Client: The target is an archaeal HTH asnC-type domain-containing protein: MMDDIDERILQALKENARMTYVDIGRAVGLSEGAVRNRIQALLDSGVIRRFTIEVATSVRVRALIMISVDPSTPTHAVSEAVGRMKVVERIYEITGEYDIAAVVASPSIEGVNRCIEEIRCIEGVERTNTMIVLRTL

The starting binder is an antibody Fv: VH: QVQLQQSGPELEKPGASVKISCKASGYTFTNFSMNWVKQSHGKSLEWIGLIDPRDRDTSYNQKFRGKATLTVDKSSSTAYMDLLSLTSEDSAVYFCARSQKVLLTLKYWGSGTPVTVSS VL: DIELTQSPAIMSASPGEKVTMTCSASSSVKGIHWYQQKSGTSPKRWIYDTSVLSSGVPGRFSGSGSGNSYSLTISSVEAEDDATYYCQQAKDDKLTFGSGTKVEIK

Modelled complex:
């Protein structure tokens, strides 16, 4: 289990992953070496999965595709099939009117339309409702 | 109702070619891939290849490259497989089977087309 | 290319017995599909995505596994289960079948 100091280290890294261990230590009340040891432990345990970057994509159309699944089909089977599609960035199994929400991104509207058609052909899919993302903040 | 209707039995001599058809009905032909599977008498199933009818893109088992050619006719919703330079080892039942493009399971099968190659 | 090895090749069982057959992949796969074929007929998809029963498949059938090791189990075999069972995987738009397990009911 993580302690409160580990949570504060994670929060600092979420705000600025290039923060030095000295600066993190100043923020959480630890030496540089203690911070280094804690970060290494978080990496070793898998609490920190990876360090990565977020980039602005200049030529992509994003959509939210809501999917309803018929009662005789396990939702997980449909979400696995949807997740195999290359344009699918993220999948949520959800409650409410729909059972799955998929975030898709394609260089073109035609690519989004093709994705919708392919999703509708997946065994167990009843309905889809697609919302084109106008802006990401 | 999804149906895959295959052409009838073929009897050929070594060195000949044969073209087998699989007519699809009950669904939108271009939304699914068409697969071909070989089964020699008393033996297991061998996947030959698939074709996506929308763009005619194909994927083949390496063993069948140069032996089998997959084509489609969108207007008739029919898939075809040409077998070239027949030998006795090509004697088998050949099935067409439909799969989704993203989860390649073979839910719907034709009844099979027997091909016999004898001298 | 991924090879699928099914075991045993042939097995006999009496009605009511539990039957388990295996499908081993030469490298890790994301799931296995199973087909039942009776003599002189086309294969029927029986189990897909490792554990999902196709429509009309009796509840005595189950599938399980992960990575490169998968199995099909019949909890209490019946005479109508006399058939050959094939496993199948797909990767990079290529499919591979196992060699089959023939189940004979006495």
């Amino acid at each position: 289990m993580m302690d409160d100091i580990d949570e504060r280290i994670l929060q600092a890294l979420k705000e600025n992953a290039r923060m030095t261990y000295v600066d993190i230590g100043r923020a959480v009340g630890l030496s540089e070496g203690a911070v280094r040891n804690r970060i290494q432990a978080l990496l070793d345990s898998g609490v920190i999965r990876r360090f990565t970057i977020e980039v602005a994509t200049s030529v992509r159309v994003r959509a939210l595709i809501m999917i309803s699944v018929d009662p005789s089909t396990p939702t997980h089977a449909v979400s696995e099939a949807v997740g195999r599609m290359k344009v699918v960035e993220r999948i949520y199994e959800i409650t409410g009117e729909y059972d799955i929400a998929a975030v898709v991104a394609s260089p073109s509207i035609e690519g989004v339309n093709r994705c919708i058609e392919e999703i509708r052909c997946i065994e167990g899919v009843e309905r889809t409702n697609t919302m084109i993302v106008l802006r990401t903040l | 109702q999804v149906q895959l209707q295959q052409s009838g039995p073929e009897l050929e001599k070594p060195g000949a070619s044969v073209k087998i058809s699989c007519k699809a009905s009950g669904y939108t032909f271009t939304n699914f891939s068409m697969n071909w599977v070989k089964q020699s008498h008393g033996k297991s199933l061998e996947w030959i290849g698939l074709i996506d009818p929308r763009d005619r893109d194909t994927s083949y088992n390496q063993k069948f490259r140069g032996k089998a050619t997959l084509t489609v006719d969108k207007s008739s919703s029919t898939a075809y497989m040409d077998l070239l330079s027949l030998t006795s080892e090509d004697s088998a039942v050949y099935f067409c089977a439909r799969s989704q493009k993203v989860l390649l399971t073979l839910k719907y099968w034709g009844s099979g087309t027997p091909v016999t190659v004898s001298s | 290319d991924i090879e699928l090895t099914q075991s045993p090749a042939i097995m006999s069982a009496s009605p009511g017995e539990k039957v388990t057959m295996t499908c081993s992949a030469s490298s890790s796969v994301k799931g296995i599909h199973w087909y039942q074929q009776k003599s002189g007929t086309s294969p029927k998809r029986w189990i897909y995505d490792t554990s999902v029963l196709s429509s009309g498949v009796p509840g005595r059938f189950s599938g399980s596994g992960s990575g490169n090791s998968y199995s099909l189990t019949i909890s209490s075999v019946e005479a109508e289960d006399d058939a050959t069972y094939y496993c199948q995987q797909a990767k990079d738009d290529k499919l591979t079948f196992g060699s089959g397990t023939k189940v004979e009911i006495k």

Where do they meet?

Consultant: On a patch of target helices and loops, around P74 to A81 and R114 to E123. The heavy chain (HC) rests against target A81, C121 and I122, and the light chain (LC) against P74. HC K107 and LC R45 form salt bridges with target E123. Numbering is sequential along each chain.

The structures and outcomes here are all predictions, with no measured affinities behind them. Each step is compared with the template, the best design so far.

Client: What about Q to W at HC position 100, with D to E at LC position 49?

Consultant: HC Q100, in CDR-H3, touches target I122 and hydrogen-bonds to the E123 backbone. LC D49, in CDR-L2, only grazes target A77 and E80. The pair is expected to make little difference, so the template stays. W100 covers target C121 and I122 but gives up the hydrogen bond, while E49 forms a salt bridge with target R84. Gains and losses may cancel.

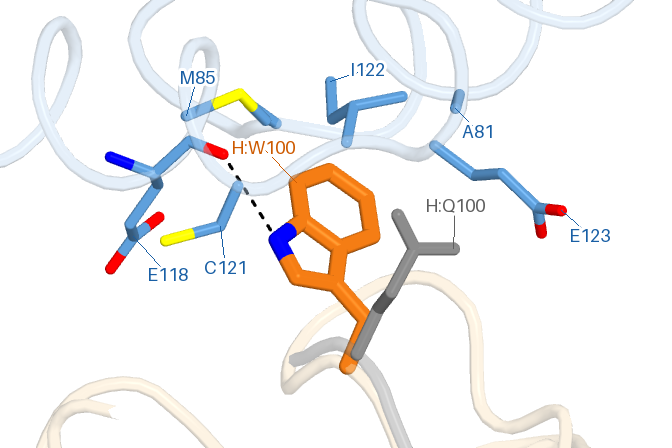
Q to W at HC position 100 near target C121, I122 and E123, with the old side chain gray, the new one orange and target residues blue. Dashes in these pictures mark polar contacts in a single prediction; a bond that most other predictions lack is treated as absent in the text.

Client: And V to E at HC position 102?

Consultant: This CDR-H3 valine sits against target A81 and I122. By the model, the variant is far less likely to bind and has no reliable placement. A carboxylate probably pays heavily for shedding water against that nonpolar surface. Valine stays.

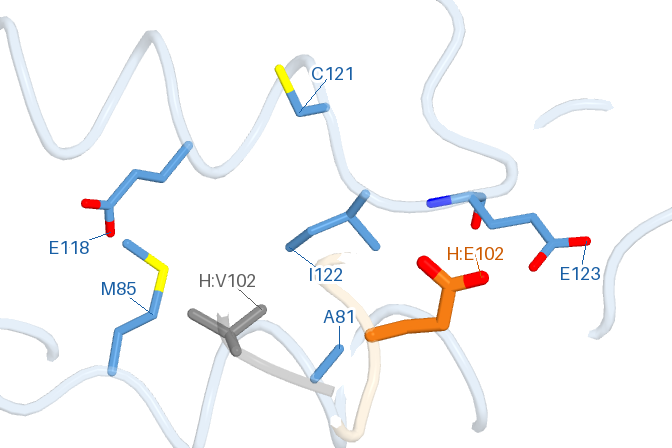
V to E at HC position 102, overlaid on the template's pose near target A81 and I122.

Client: What does Q to H at HC position 100 do?

Consultant: It replaces the glutamine that contacts target I122 and the E123 backbone. This is expected to help, and it becomes the template. H100 lies against target C121 and I122 and hydrogen-bonds to the E118 backbone, although HC V102 loses touch with target A81. The compact ring seems to offer both a flat packing face and a well-placed polar nitrogen.

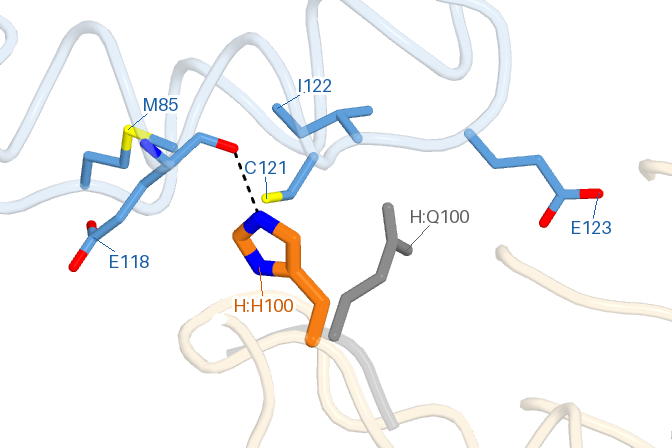
Q to H at HC position 100, with target E118, C121, I122 and E123.

Client: How about K to P at HC position 101?

Consultant: HC K101 merely brushes target E118. Even so, proline is expected to hurt badly, leaving the binding position uncertain, and lysine is kept. So light a contact hardly explains this. Proline restricts the backbone and removes its NH, which may distort CDR-H3 between the contacts made by H100 and V102.

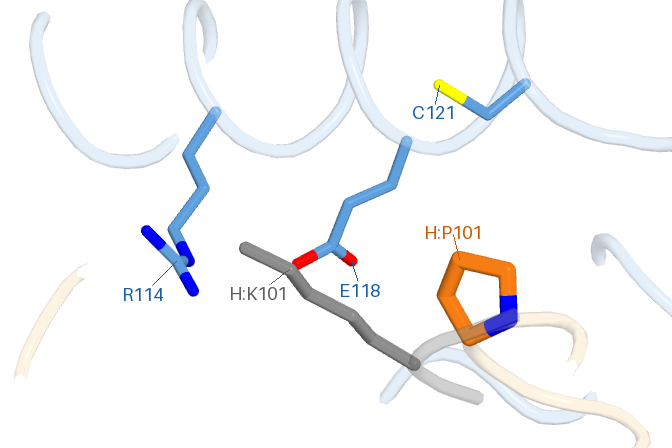
K to P at HC position 101, overlaid on the template's pose near target R114, E118 and C121.

Client: What happens with H to T at HC position 100?

Consultant: The histidine holds the target's E118 backbone and covers C121 and I122. Threonine makes the design much less likely to bind, by the model, with no dependable pose. It is probably too short to span those sites. The template is unchanged.

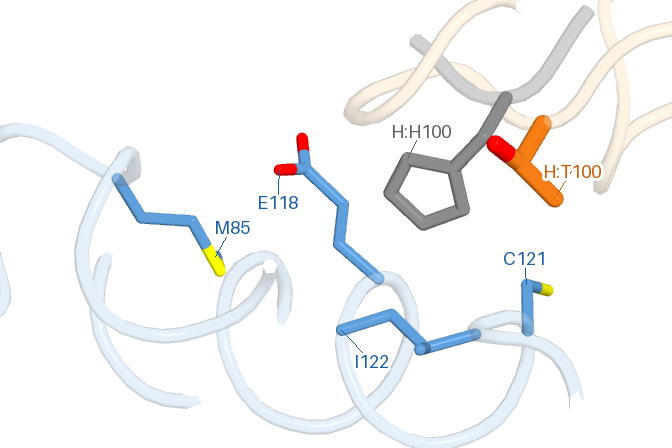
H to T at HC position 100, beside target E118, C121 and I122.

Client: And H to K at HC position 100?

Consultant: The same contacts with target E118, C121 and I122 are at stake. Lysine is also expected to hurt greatly, and the complex cannot be placed with confidence. It has reach, but a flexible, charged chain is presumably a poor substitute for a rigid ring here. Histidine remains.

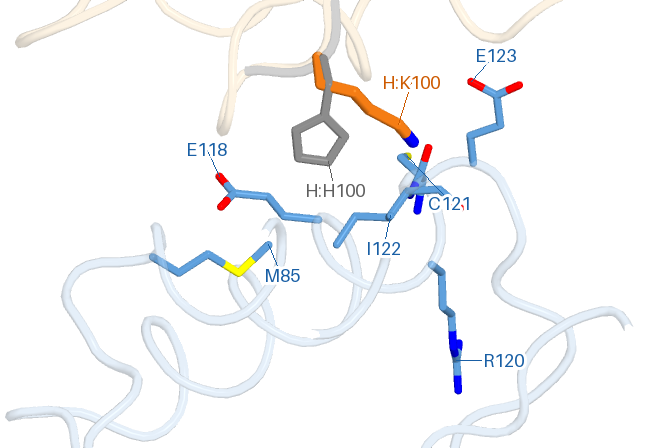
H to K at HC position 100, overlaid on the template's pose near target E118, C121 and I122.

Client: Suppose H to K at HC position 100 comes with D to S at HC position 52?

Consultant: HC D52, in CDR-H2, has no lasting contact with the target, while H100 has those just described. By the model, binding is again far less likely, with no settled pose, so neither replacement is kept. Lysine alone already does this, so serine offers no rescue and its own effect is unknown.

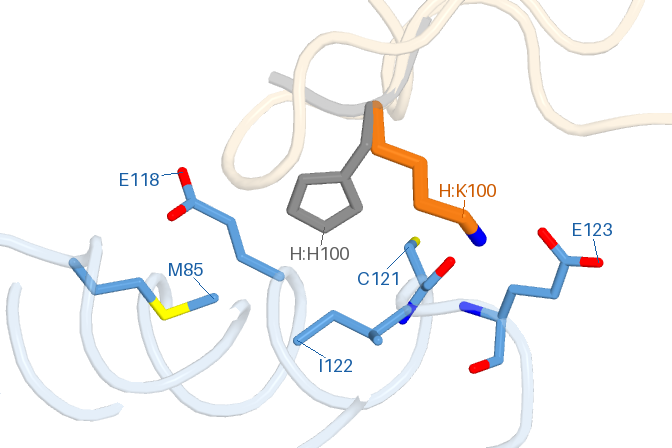
H to K at HC position 100, overlaid on the template's pose beside target C121, I122 and E123.

Client: What about V to L at HC position 102?

Consultant: In this template, HC V102 leans on target R84 and M85. Leucine is expected to hurt, so valine stays. L102 keeps M85 but loses R84. Both side chains are nonpolar, so the difference may lie in shape, since valine branches closer to the backbone.

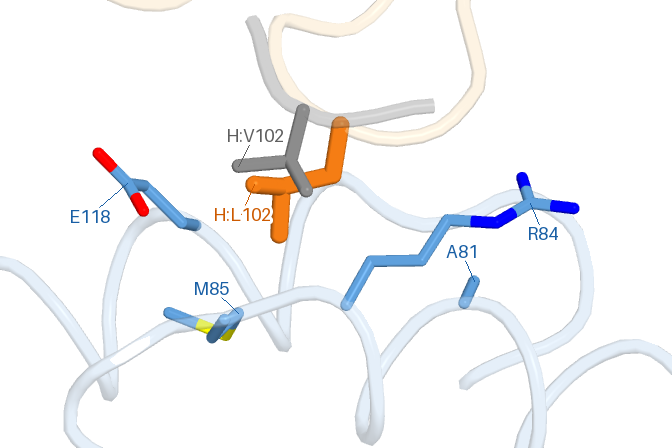
V to L at HC position 102, with target A81, R84 and M85.

Client: How do Y to F at LC position 48 and S to T at LC position 51 fare together?

Consultant: LC Y48, a framework residue, lies against target E123, and LC S51 makes no consistent contact. The pair is less likely to bind, by the model, and is set aside. F48 still touches E123 and T51 still has no steady partner, so the contacts do not explain the drop.

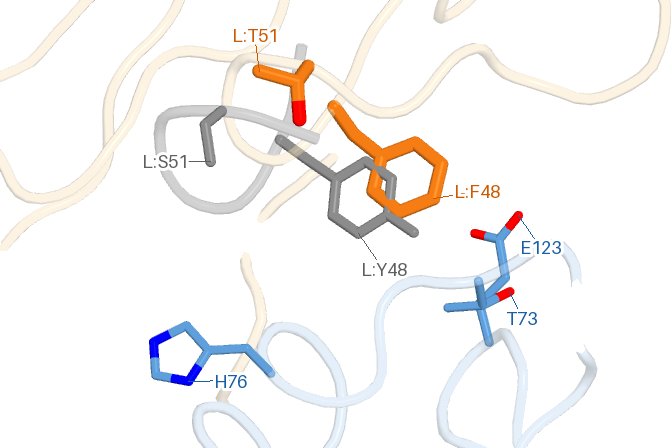
Y to F at LC position 48 and S to T at LC position 51, near target T73, H76 and E123.

Client: And F to V at HC position 32?

Consultant: This CDR-H1 phenylalanine presses on target C121. A large loss is expected with valine, which leaves no trustworthy pose. The smaller side chain probably cannot cover the cysteine, and it may also support the neighboring loops less well. Phenylalanine is retained.

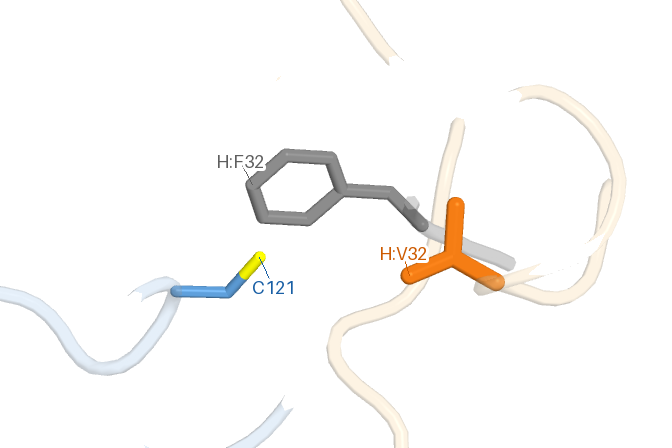
F to V at HC position 32, beside target C121.

Client: What does Y to F at LC position 48 do alone?

Consultant: It removes just the hydroxyl from the ring that touches target E123. That is expected to hurt, so the template stands, and the earlier pair's drop needs no contribution from T51. F48 keeps the E123 contact. The hydroxyl's extra reach or polarity may suit this charged neighbor, though no specific hydrogen bond accounts for it.

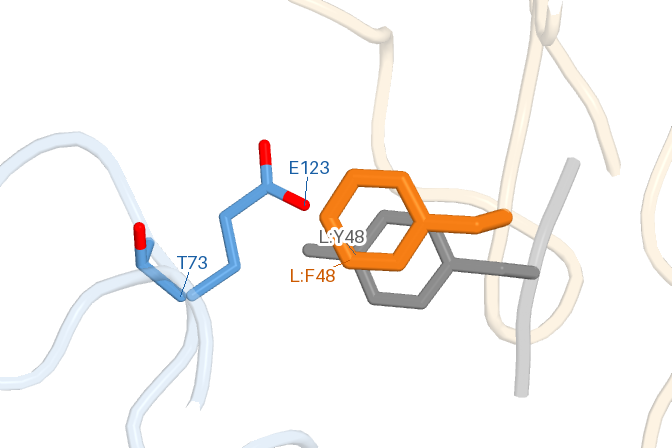
Y to F at LC position 48, with target T73 and E123.

Client: What about N to I at HC position 31, with D to Y at LC position 49?

Consultant: HC N31, in CDR-H1, touches target C121, and LC D49 now sits near the like-charged target E80. By the model, this design is more likely to bind, and both replacements enter the template.

I31 contacts target E118 as well as C121, while Y49 lies across target T73, P74 and A77. The pose shifts. HC K101 gains a salt bridge with target E118, and HC V102 regains target A81 and forms a backbone hydrogen bond to R84, while HC R54 loses a salt bridge with target E117. Added nonpolar contact and relief of charge repulsion are both plausible reasons, but neither replacement can be credited alone.

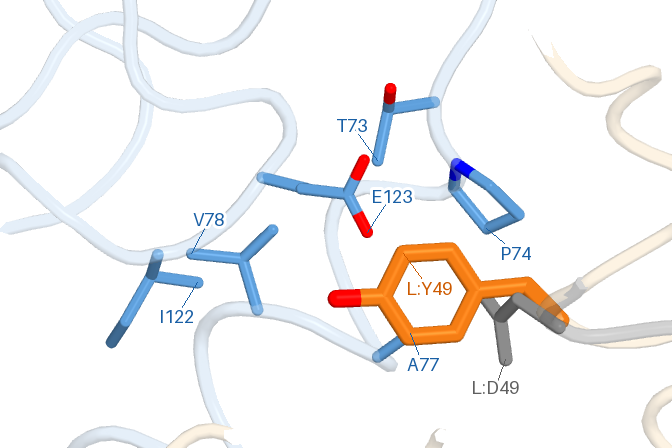
D to Y at LC position 49 near target T73, P74 and A77, with the old binder overlaid on the new pose.

Client: And Y to W at LC position 48?

Consultant: The tyrosine still rests on target E123. Tryptophan is expected to help and is carried forward. W48 reaches target T73 while keeping E123. LC Y49 gives up T73 and hydrogen-bonds to target E80, and HC V102 and K107 gain packing against target I122 and E123 respectively. The broader ring probably fills this space better, and like tyrosine, but unlike phenylalanine, it carries a polar group.

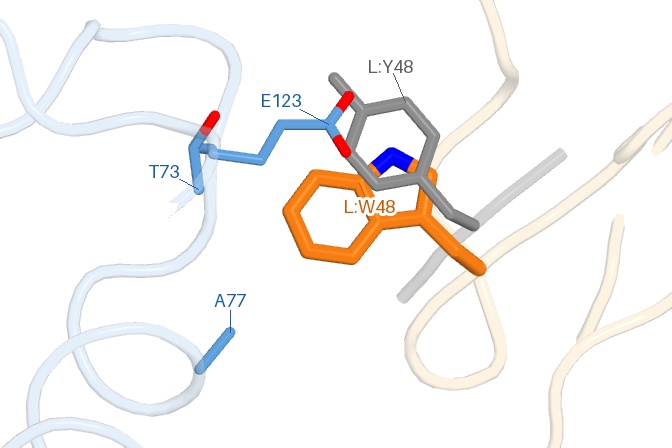
Y to W at LC position 48, with target T73, A77 and E123.

Client: How does V to Y at HC position 102 fare?

Consultant: HC V102 now contacts target A81, R84, M85 and I122, and its backbone hydrogen-bonds to R84. Tyrosine leaves the design about as likely to bind, by the model, so valine stays. Y102 keeps all of this except I122. There appears to be room for a ring, so bulk alone is unlikely to explain the leucine result.

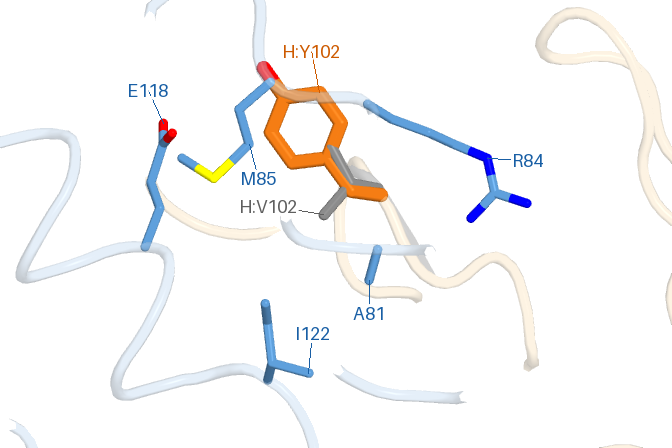
V to Y at HC position 102, with target A81, R84, M85 and I122.

Client: What about H to Q at HC position 100, restoring the starting residue?

Consultant: HC H100 lies against target E118, C121 and I122 and bonds to the E118 backbone. Reverting is expected to hurt severely, so histidine is kept. Q100 touches I122 and bonds to the C121 backbone instead, losing the packing on E118 and C121. The ring's combination of packing and hydrogen bonding seems especially important in this pose.

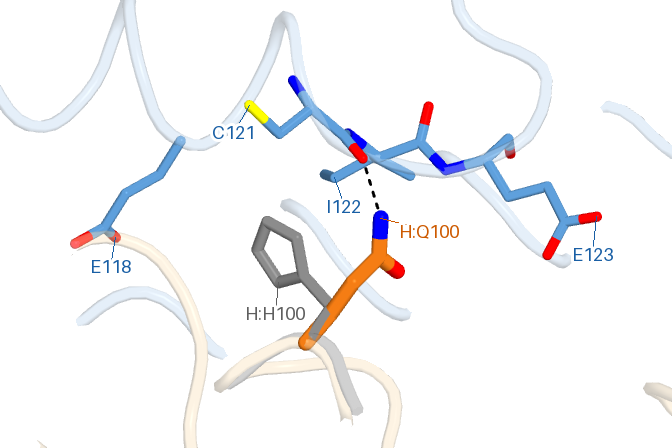
H to Q at HC position 100, with target E118, C121 and I122.

Client: And V to L at HC position 102, with Y to F at LC position 49?

Consultant: HC V102 has its contacts with target A81, R84, M85 and I122. LC Y49 covers target P74 and A77 and hydrogen-bonds to E80. The model makes this pair less likely to bind, and the template holds. L102 loses I122, and F49 keeps its packing but cannot bond to E80. HC I31, H100 and K101 all lose packing or charge contacts with target E118. Leucine was unfavorable by itself in an earlier template, so the missing hydroxyl's share is unclear.

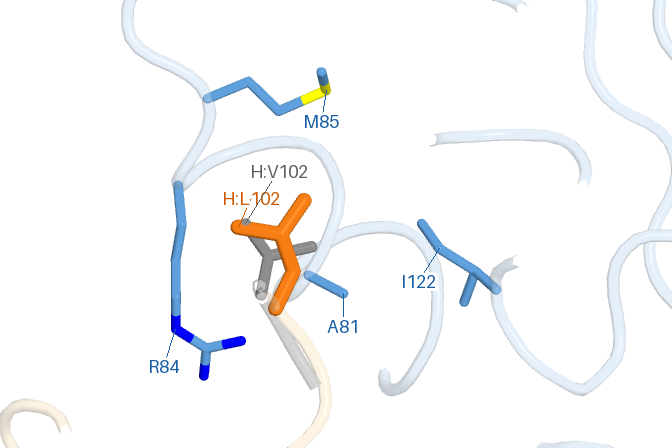
V to L at HC position 102, beside target A81, R84, M85 and I122.

Client: Which design comes out best?

Consultant: The one with HC I31 and H100 and LC W48 and Y49. By the model, it is far more likely to bind than the start, and its interface is confidently predicted.

Its sequence is: VH: QVQLQQSGPELEKPGASVKISCKASGYTFTIFSMNWVKQSHGKSLEWIGLIDPRDRDTSYNQKFRGKATLTVDKSSSTAYMDLLSLTSEDSAVYFCARSHKVLLTLKYWGSGTPVTVSS VL: DIELTQSPAIMSASPGEKVTMTCSASSSVKGIHWYQQKSGTSPKRWIWYTSVLSSGVPGRFSGSGSGNSYSLTISSVEAEDDATYYCQQAKDDKLTFGSGTKVEIK

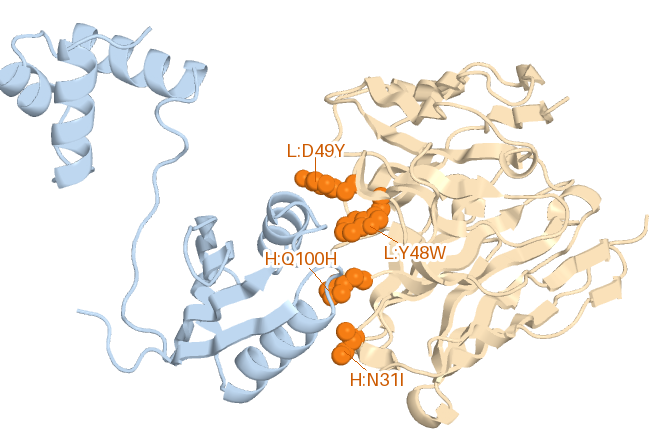
The whole final complex, with the target pale blue, the binder pale orange and side chains that differ from the start as orange spheres.

Client: So what does this target want from a binder?

Consultant: The predictions favor close packing around target C121 and I122, with polar partners for the nearby glutamates. Histidine at HC position 100 supplies both packing and a bond to the target's E118 backbone, while HC F32 and I31 cover C121. HC position 102 suits valine, or about equally tyrosine, against target A81, R84 and M85.

On the LC, they favor tryptophan at position 48, between target T73 and E123. Tyrosine at position 49 covers target P74 and A77 and bonds to E80, though its benefit is seen only together with HC I31. Basic residues complete the modelled interface, with HC R54 and K101 pairing with target E118, and HC K107 and LC R45 with target E123.

On the HC, the predictions argue against threonine, lysine or glutamine at position 100, proline at 101, glutamate or leucine at 102, and valine at 32. On the LC, they argue against phenylalanine at position 48.